The starting design is a 71-residue minibinder that lays its first two helices against an ECF-type RNA polymerase sigma factor from Bacteroidota. All structures and binding outcomes here are computed predictions, with nothing measured at the bench.

Target (possibly one domain of the protein): MFCRPRCLSSRMDPLTYKKMILPIKDKLYRLAKMMLQTREEAEDALQDVLLKLWDNRQSLGAYRSVEALAMRMTKNQCLNRLKSPQYRRGPDAHGVEVGSGELPPDRSLEVHDSLRLMQRLVEALPPQQQLVVHLRNVEGYSYEEIEEITGMTVNAIRVNLSRARQHLKEQFSRIDNYENQ

Starting binder: NEEEEDELWWDFVALLYKAIVLQEESGSSVYEPVLEKPAKVFKSGNINPEKLKEQIEELEEILEELEEEMQ

Co-folded model of the target and the binder:
Amino acid sequence: MFCRPRCLSSRMDPLTYKKMILPIKDKLYRLAKMMLQTREEAEDALQDVLLKLWDNRQSLGAYRSVEALAMRMTKNQCLNRLKSPQYRRGPDAHGVEVGSGELPPDRSLEVHDSLRLMQRLVEALPPQQQLVVHLRNVEGYSYEEIEEITGMTVNAIRVNLSRARQHLKEQFSRIDNYENQ
Amino acid sequence: NEEEEDELWWDFVALLYKAIVLQEESGSSVYEPVLEKPAKVFKSGNINPEKLKEQIEELEEILEELEEEMQ
């Protein structure tokens, strides 16, 4: 009767796994959404990460932070998707100005232009700055946690946050001049 | 001093961005009107410290409510 010596190490059942993942699932989704831009792509990336975490559930106890691991895996999954030829073949050079007049009227004249403006300014940041701003200011991670997620040194994290702040200040000054016209 | 004003401005901007991200994830438009006022303060370029502190306090209250509803 030696059919399951390795099954003894299957200590985490689906309910325990779900309880561990449920508190961080929204954080994983938000990171994927920020990096991939669409809900569908973010949900697909999240599903892949959750499956990998489930497959490796027996080793999760060896990690100092399963949350940091999951965030790192999500970041890497998104980076891999962004490198894929399918993703890089977004709007091609032939249709750079796609929808020449097909813009939804509400989006061009929306009352909440101020909210959209903030989103656009952050989206214009270099990707590494966007990542650090998201992890620090949206998710509330410490510099040590961000270092674990990204592999960046604490000094590099501070520099990227400072640069993001400066970039937003410069764009903010441009908005002020536009509004005064 | 100028360094303190820059930090206050950044605190305001970061809280506003967090609120926008959480509001969009909620899928509810209930908070969009509540965020319009701080978003207009951001767009106006107003760096008055008292105005920024007021908006920071309001954003912190909005975030607390958003986070409670998302649980």

Binder helix 1 runs along a largely hydrophobic target surface that includes Met118, Val122, Val138 and Leu168. Near one end, binder Asp6 pairs with target Lys169; at the other, binder Glu25 pairs with target Arg30. Helix 2 covers the target's Ser114, Leu115 and Leu117. Each candidate's swaps are made in the baseline, meaning the best binder so far.

Against the starting design, E7D/E25F is predicted to bind better. Glu7 had no steady partner, whereas Asp7 forms a salt bridge with target Arg165. Glu25 had its bridge to Arg30 but sat near the like-charged target Asp26. Phe25 removes that repulsion and lies against target Tyr29, Arg30 and Lys33, whose ring and long carbon stems suit an aromatic. Either swap could supply the gain, and both enter the baseline.

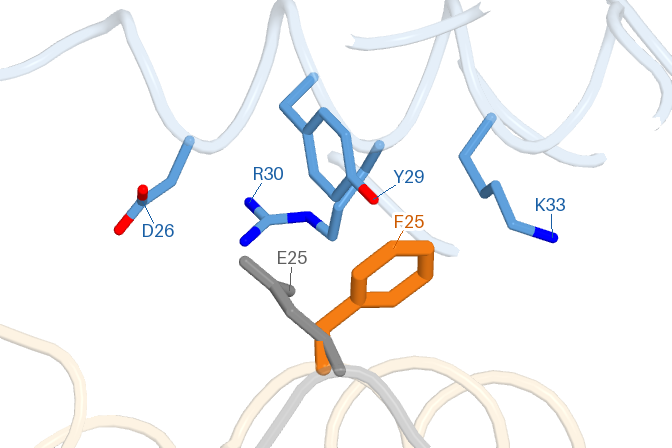
E25F beside Asp26, Tyr29, Arg30 and Lys33, with the old side chain gray, the new one orange and target residues blue. Dashes in these pictures mark polar contacts in a single prediction; the text counts only contacts that most of the models share.

Carrying S29A/K37R, the binder is expected to attach about as firmly. Neither helix 2 position holds a steady target contact before or after, so the baseline stays.

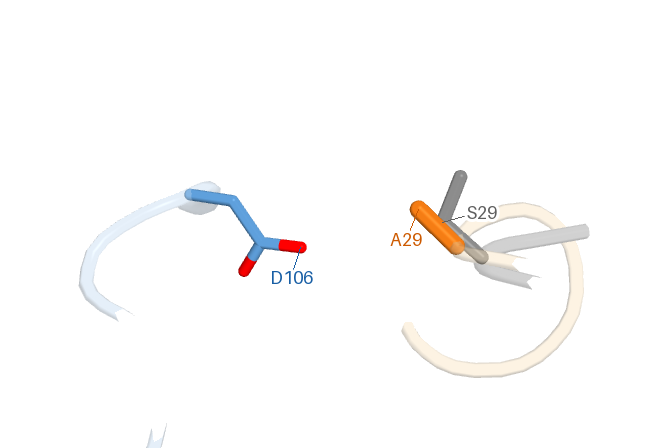
S29A with target Asp106.

For F25L/G45D, the modelled consequence is a loss of binding. Leu25 keeps target Arg30 but gives up Tyr29 and Lys33, suggesting that the ring's breadth matters. In the loop, Gly45 grazed target Phe172, while Asp45 brushes Asp176, an unpromising neighbor for another acid.

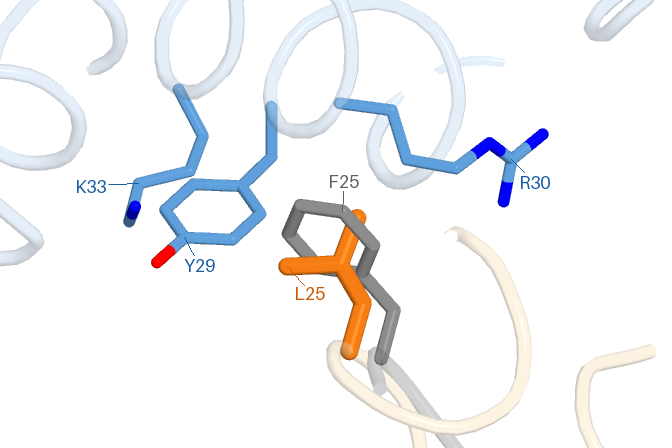
F25L with target Tyr29, Arg30 and Lys33.

D6Q/F42D is predicted to be far worse than the baseline. Phe42 nestled among target Leu117, Met118, Leu121 and Phe172; Asp42 holds none of them, and the pose shifts. Gln6 trades the Lys169 salt bridge for a hydrogen bond. Putting a charge in a greasy pocket is probably the larger cost, though the pairing cannot prove it.

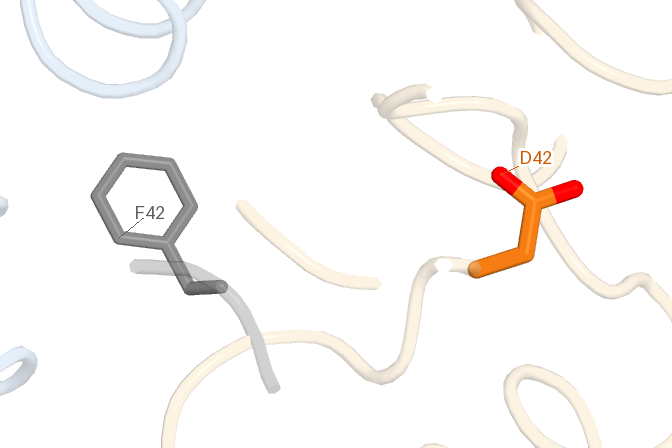
F42D with the old binder laid onto the new pose and no target residue close enough to draw.

With D6N/L16Y, the binder should hold less firmly, by prediction. Asn6 hydrogen-bonds to target Lys169 but loses the charge pairing and a backbone hydrogen bond to Arg165. Tyr16 adds target Leu115 to the Met118 contact that Leu16 made, while helix 2 loses packing on Leu115 and Leu117.

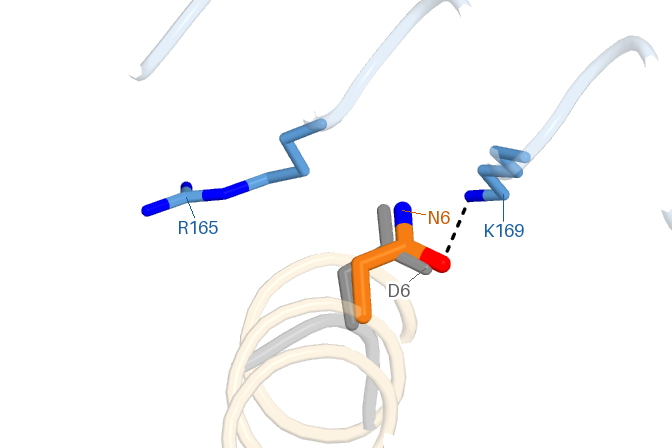
D6N with target Arg165 and Lys169.

F25P/A39L brings a computed loss. Pro25 only skims target Tyr29 where Phe25 covered a broad patch, and proline can distort a helix. Binder Glu24 also loses its hydrogen bond to target Gln119. Leu39 meets the same Ser114 and Leu115 as alanine, so its bulk buys no new partner.

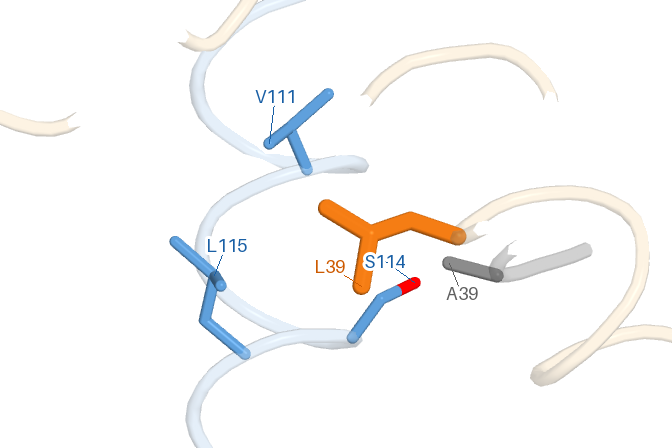
A39L with target Val111, Ser114 and Leu115.

V13F/L35I also ranks below the baseline in predicted binding. Val13 rested on target Met118, whereas Phe13 reaches Val122 and Leu168. Binder Tyr17 loses Met118 and Phe42 loses Leu117, so the larger ring may displace its neighbors. Position 35 only brushes target Leu115 with either side chain.

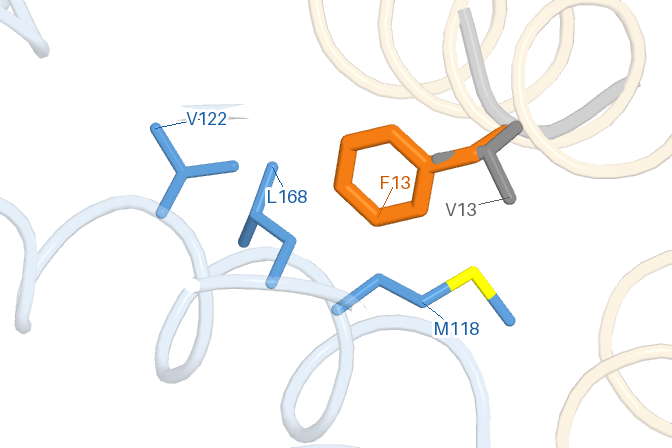
V13F with target Met118, Val122 and Leu168.

Carrying G45W/M70D, the binder is expected to attach less firmly. Trp45 turns a glancing contact into packing on target Phe172 and Asp176. In helix 3, Met70 grazed target Asp26 and Arg30, while Asp70 remains near only the acid. The added packing does not explain a loss; charge repulsion or reduced loop flexibility might.

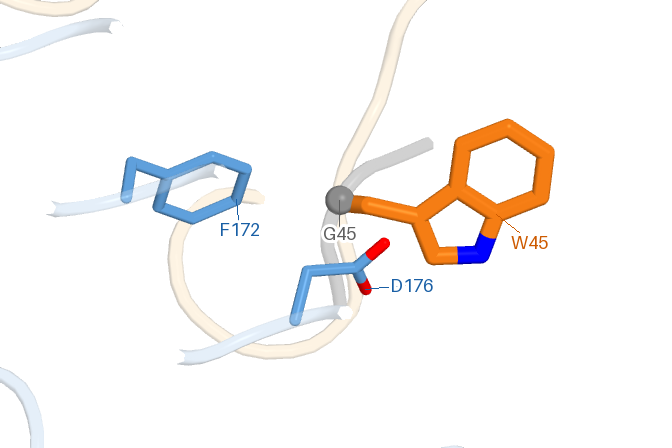
G45W with target Phe172 and Asp176.

For K18Y/G45E, the predicted loss is large. Lys18 lay against target Val138 and Gly45 skimmed Phe172, but the variant has no reliable placement on the target. There are therefore no new contacts to interpret.

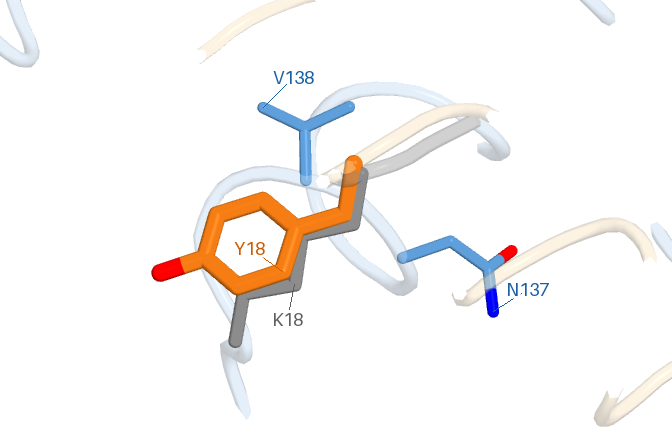
K18Y with target Asn137 and Val138.

I20E/V21I is modelled as worse than the baseline. Ile20 packed against target Leu115, Met118 and Gln119. Glu20 stays in that area and hydrogen-bonds to the backbone of Leu117 through Gln119, but burying a carboxylate may cost more than those bonds return. Ile21 keeps valine's contact with target Val138 and adds Gln119.

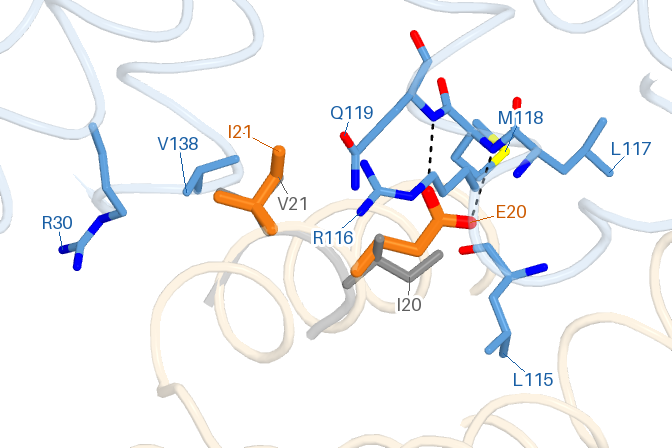
I20E/V21I with target residues including Leu115, Met118, Gln119 and Val138.

With E5K/P33A, the binder is predicted to hold more firmly. Neither position contacts the target steadily in either form, and binder Glu32 loses its packing on Leu115, so contacts do not explain the gain. Alanine may steady helix 2, or lysine may ease repulsion in the binder's acidic N-terminus. Both swaps join the baseline.

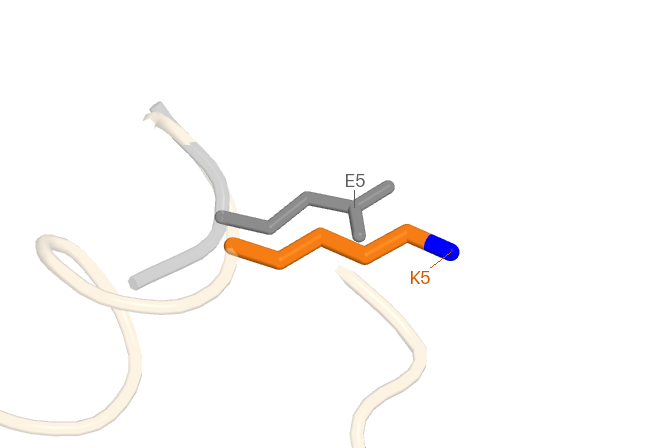
E5K, with no target residue close enough to draw.

V13W/E24Y produces a computed loss against this new baseline. Trp13 keeps target Met118 and adds Val122, Val133 and Leu168, but binder Tyr17 and Phe42 again lose Met118 and Leu117, respectively. Tyr24 gives up the hydrogen bond to target Gln119 and merely grazes it and Lys33.

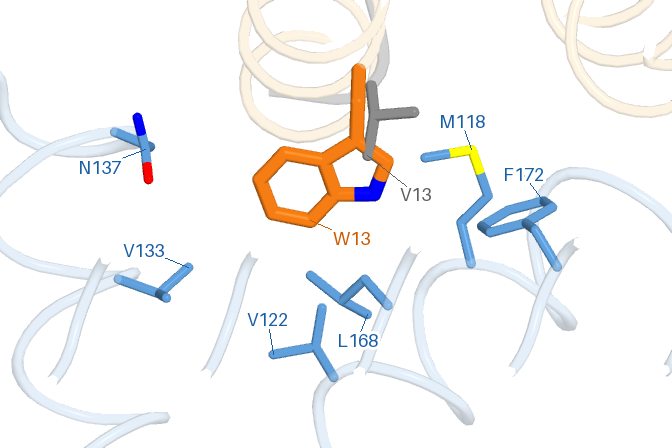
V13W with target residues including Met118, Val122, Val133 and Leu168.

V13F/F25Q is predicted to bind worse too. Phe13 touches target Met118, Val122 and Leu168, while binder Tyr17 loses Met118 and Val133, consistent with crowding. Gln25 hydrogen-bonds to target Asp26 and Arg30 and keeps Tyr29, but drops the ring's packing on Lys33.

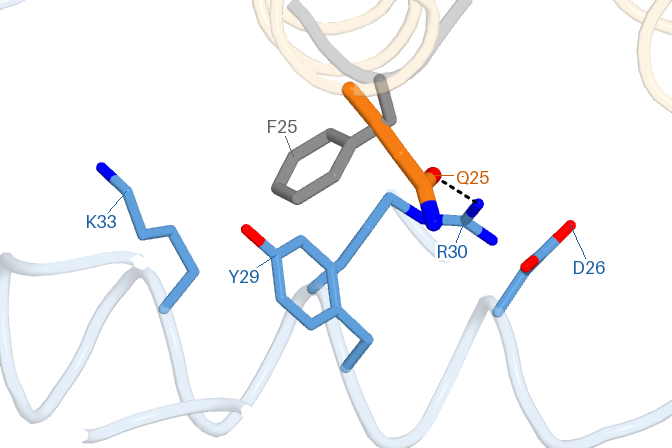
F25Q with target Asp26, Tyr29, Arg30 and Lys33.

Carrying K18G/E36R, the binder is expected to attach far less firmly. No dependable pose emerges. Glycine removes the side chain that met target Val138 and can weaken helix 1, while Arg36 reverses a charge that only skirted target Leu115.

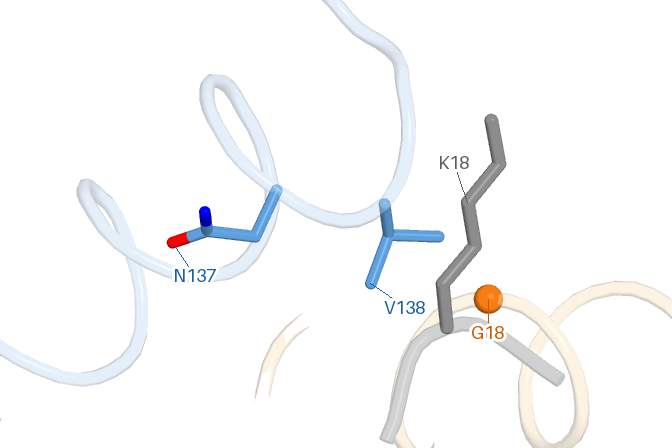
K18G with target Asn137 and Val138, the variant laid onto the earlier design's pose.

For V13E/K18V, the modelled consequence is another large loss. The complex again cannot be placed with confidence. Glu13 would put a charge where valine met target Met118, and Val18 shortens the side chain beside Val138. Every Lys18 replacement has ended this way, which implicates the position, although each came with a second swap.

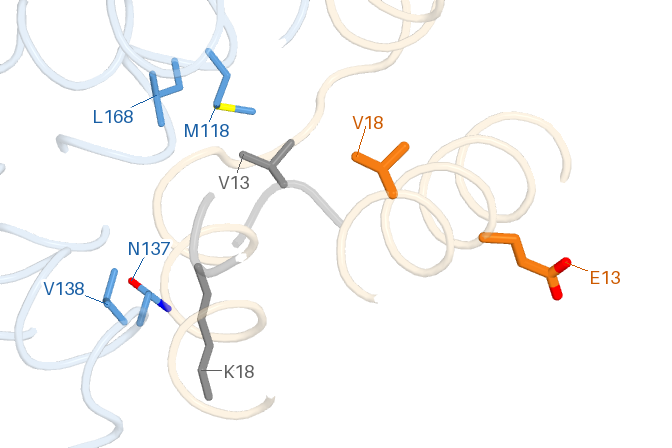
V13E/K18V with target Met118, Asn137, Val138 and Leu168, the variant laid onto the earlier design's pose.

A39L/K40R is predicted to be far worse than the baseline. Leu39 again has only alanine's partners, target Ser114 and Leu115. Lys40 brushed Ser114, whereas Arg40 approaches the like-charged target Arg107. Binder Tyr17, Phe25 and Lys43 each lose some packing, so crowding and repulsion may unsettle the wider interface.

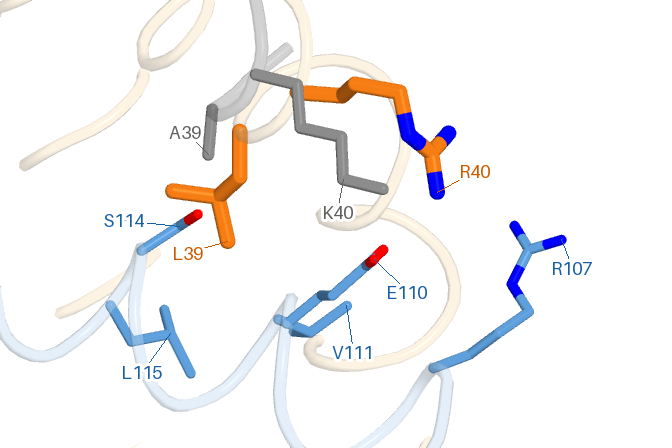
A39L/K40R with target Arg107, Glu110, Val111, Ser114 and Leu115.

The best design overall carries E5K/E7D/E25F/P33A. It has a confidently modelled interface and is predicted to bind better than the start.

Final binder: NEEEKDDLWWDFVALLYKAIVLQEFSGSSVYEAVLEKPAKVFKSGNINPEKLKEQIEELEEILEELEEEMQ

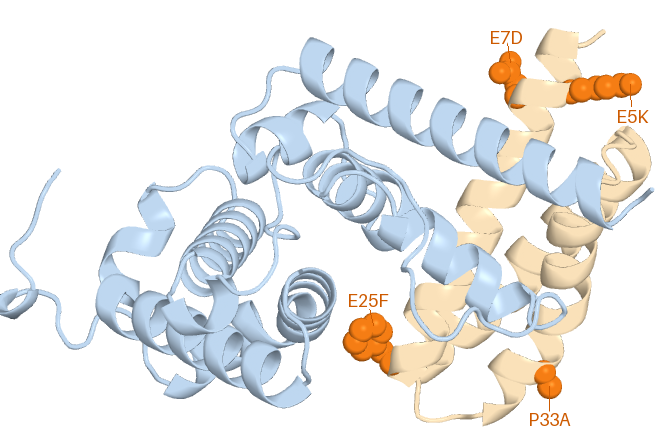
The whole final complex, with the target pale blue, the binder pale orange and side chains that differ from the start as orange spheres.

For this target, the predictions favor a closely fitted hydrophobic center. Binder Val13, Leu16, Tyr17, Ile20 and Phe42 surround target Met118, while Trp9 and Trp10 cover Leu168. At one end, acids at binder positions 6 and 7 complement target Lys169 and Arg165. At the other, Phe25 spreads over target Tyr29, Arg30 and Lys33, and Glu24 hydrogen-bonds to Gln119. Keeping binder Lys18 beside target Val138 also looks prudent, as do small residues at 39 and 45.

Because the swaps come in pairs, individual preferences remain inferences. The predictions argue against acids at binder positions 13, 20 and 42, large rings at 13, proline at 25, and an arginine reaching toward target Arg107. Extra contacts from a bigger side chain are a poor guide here, especially when its neighbors lose theirs.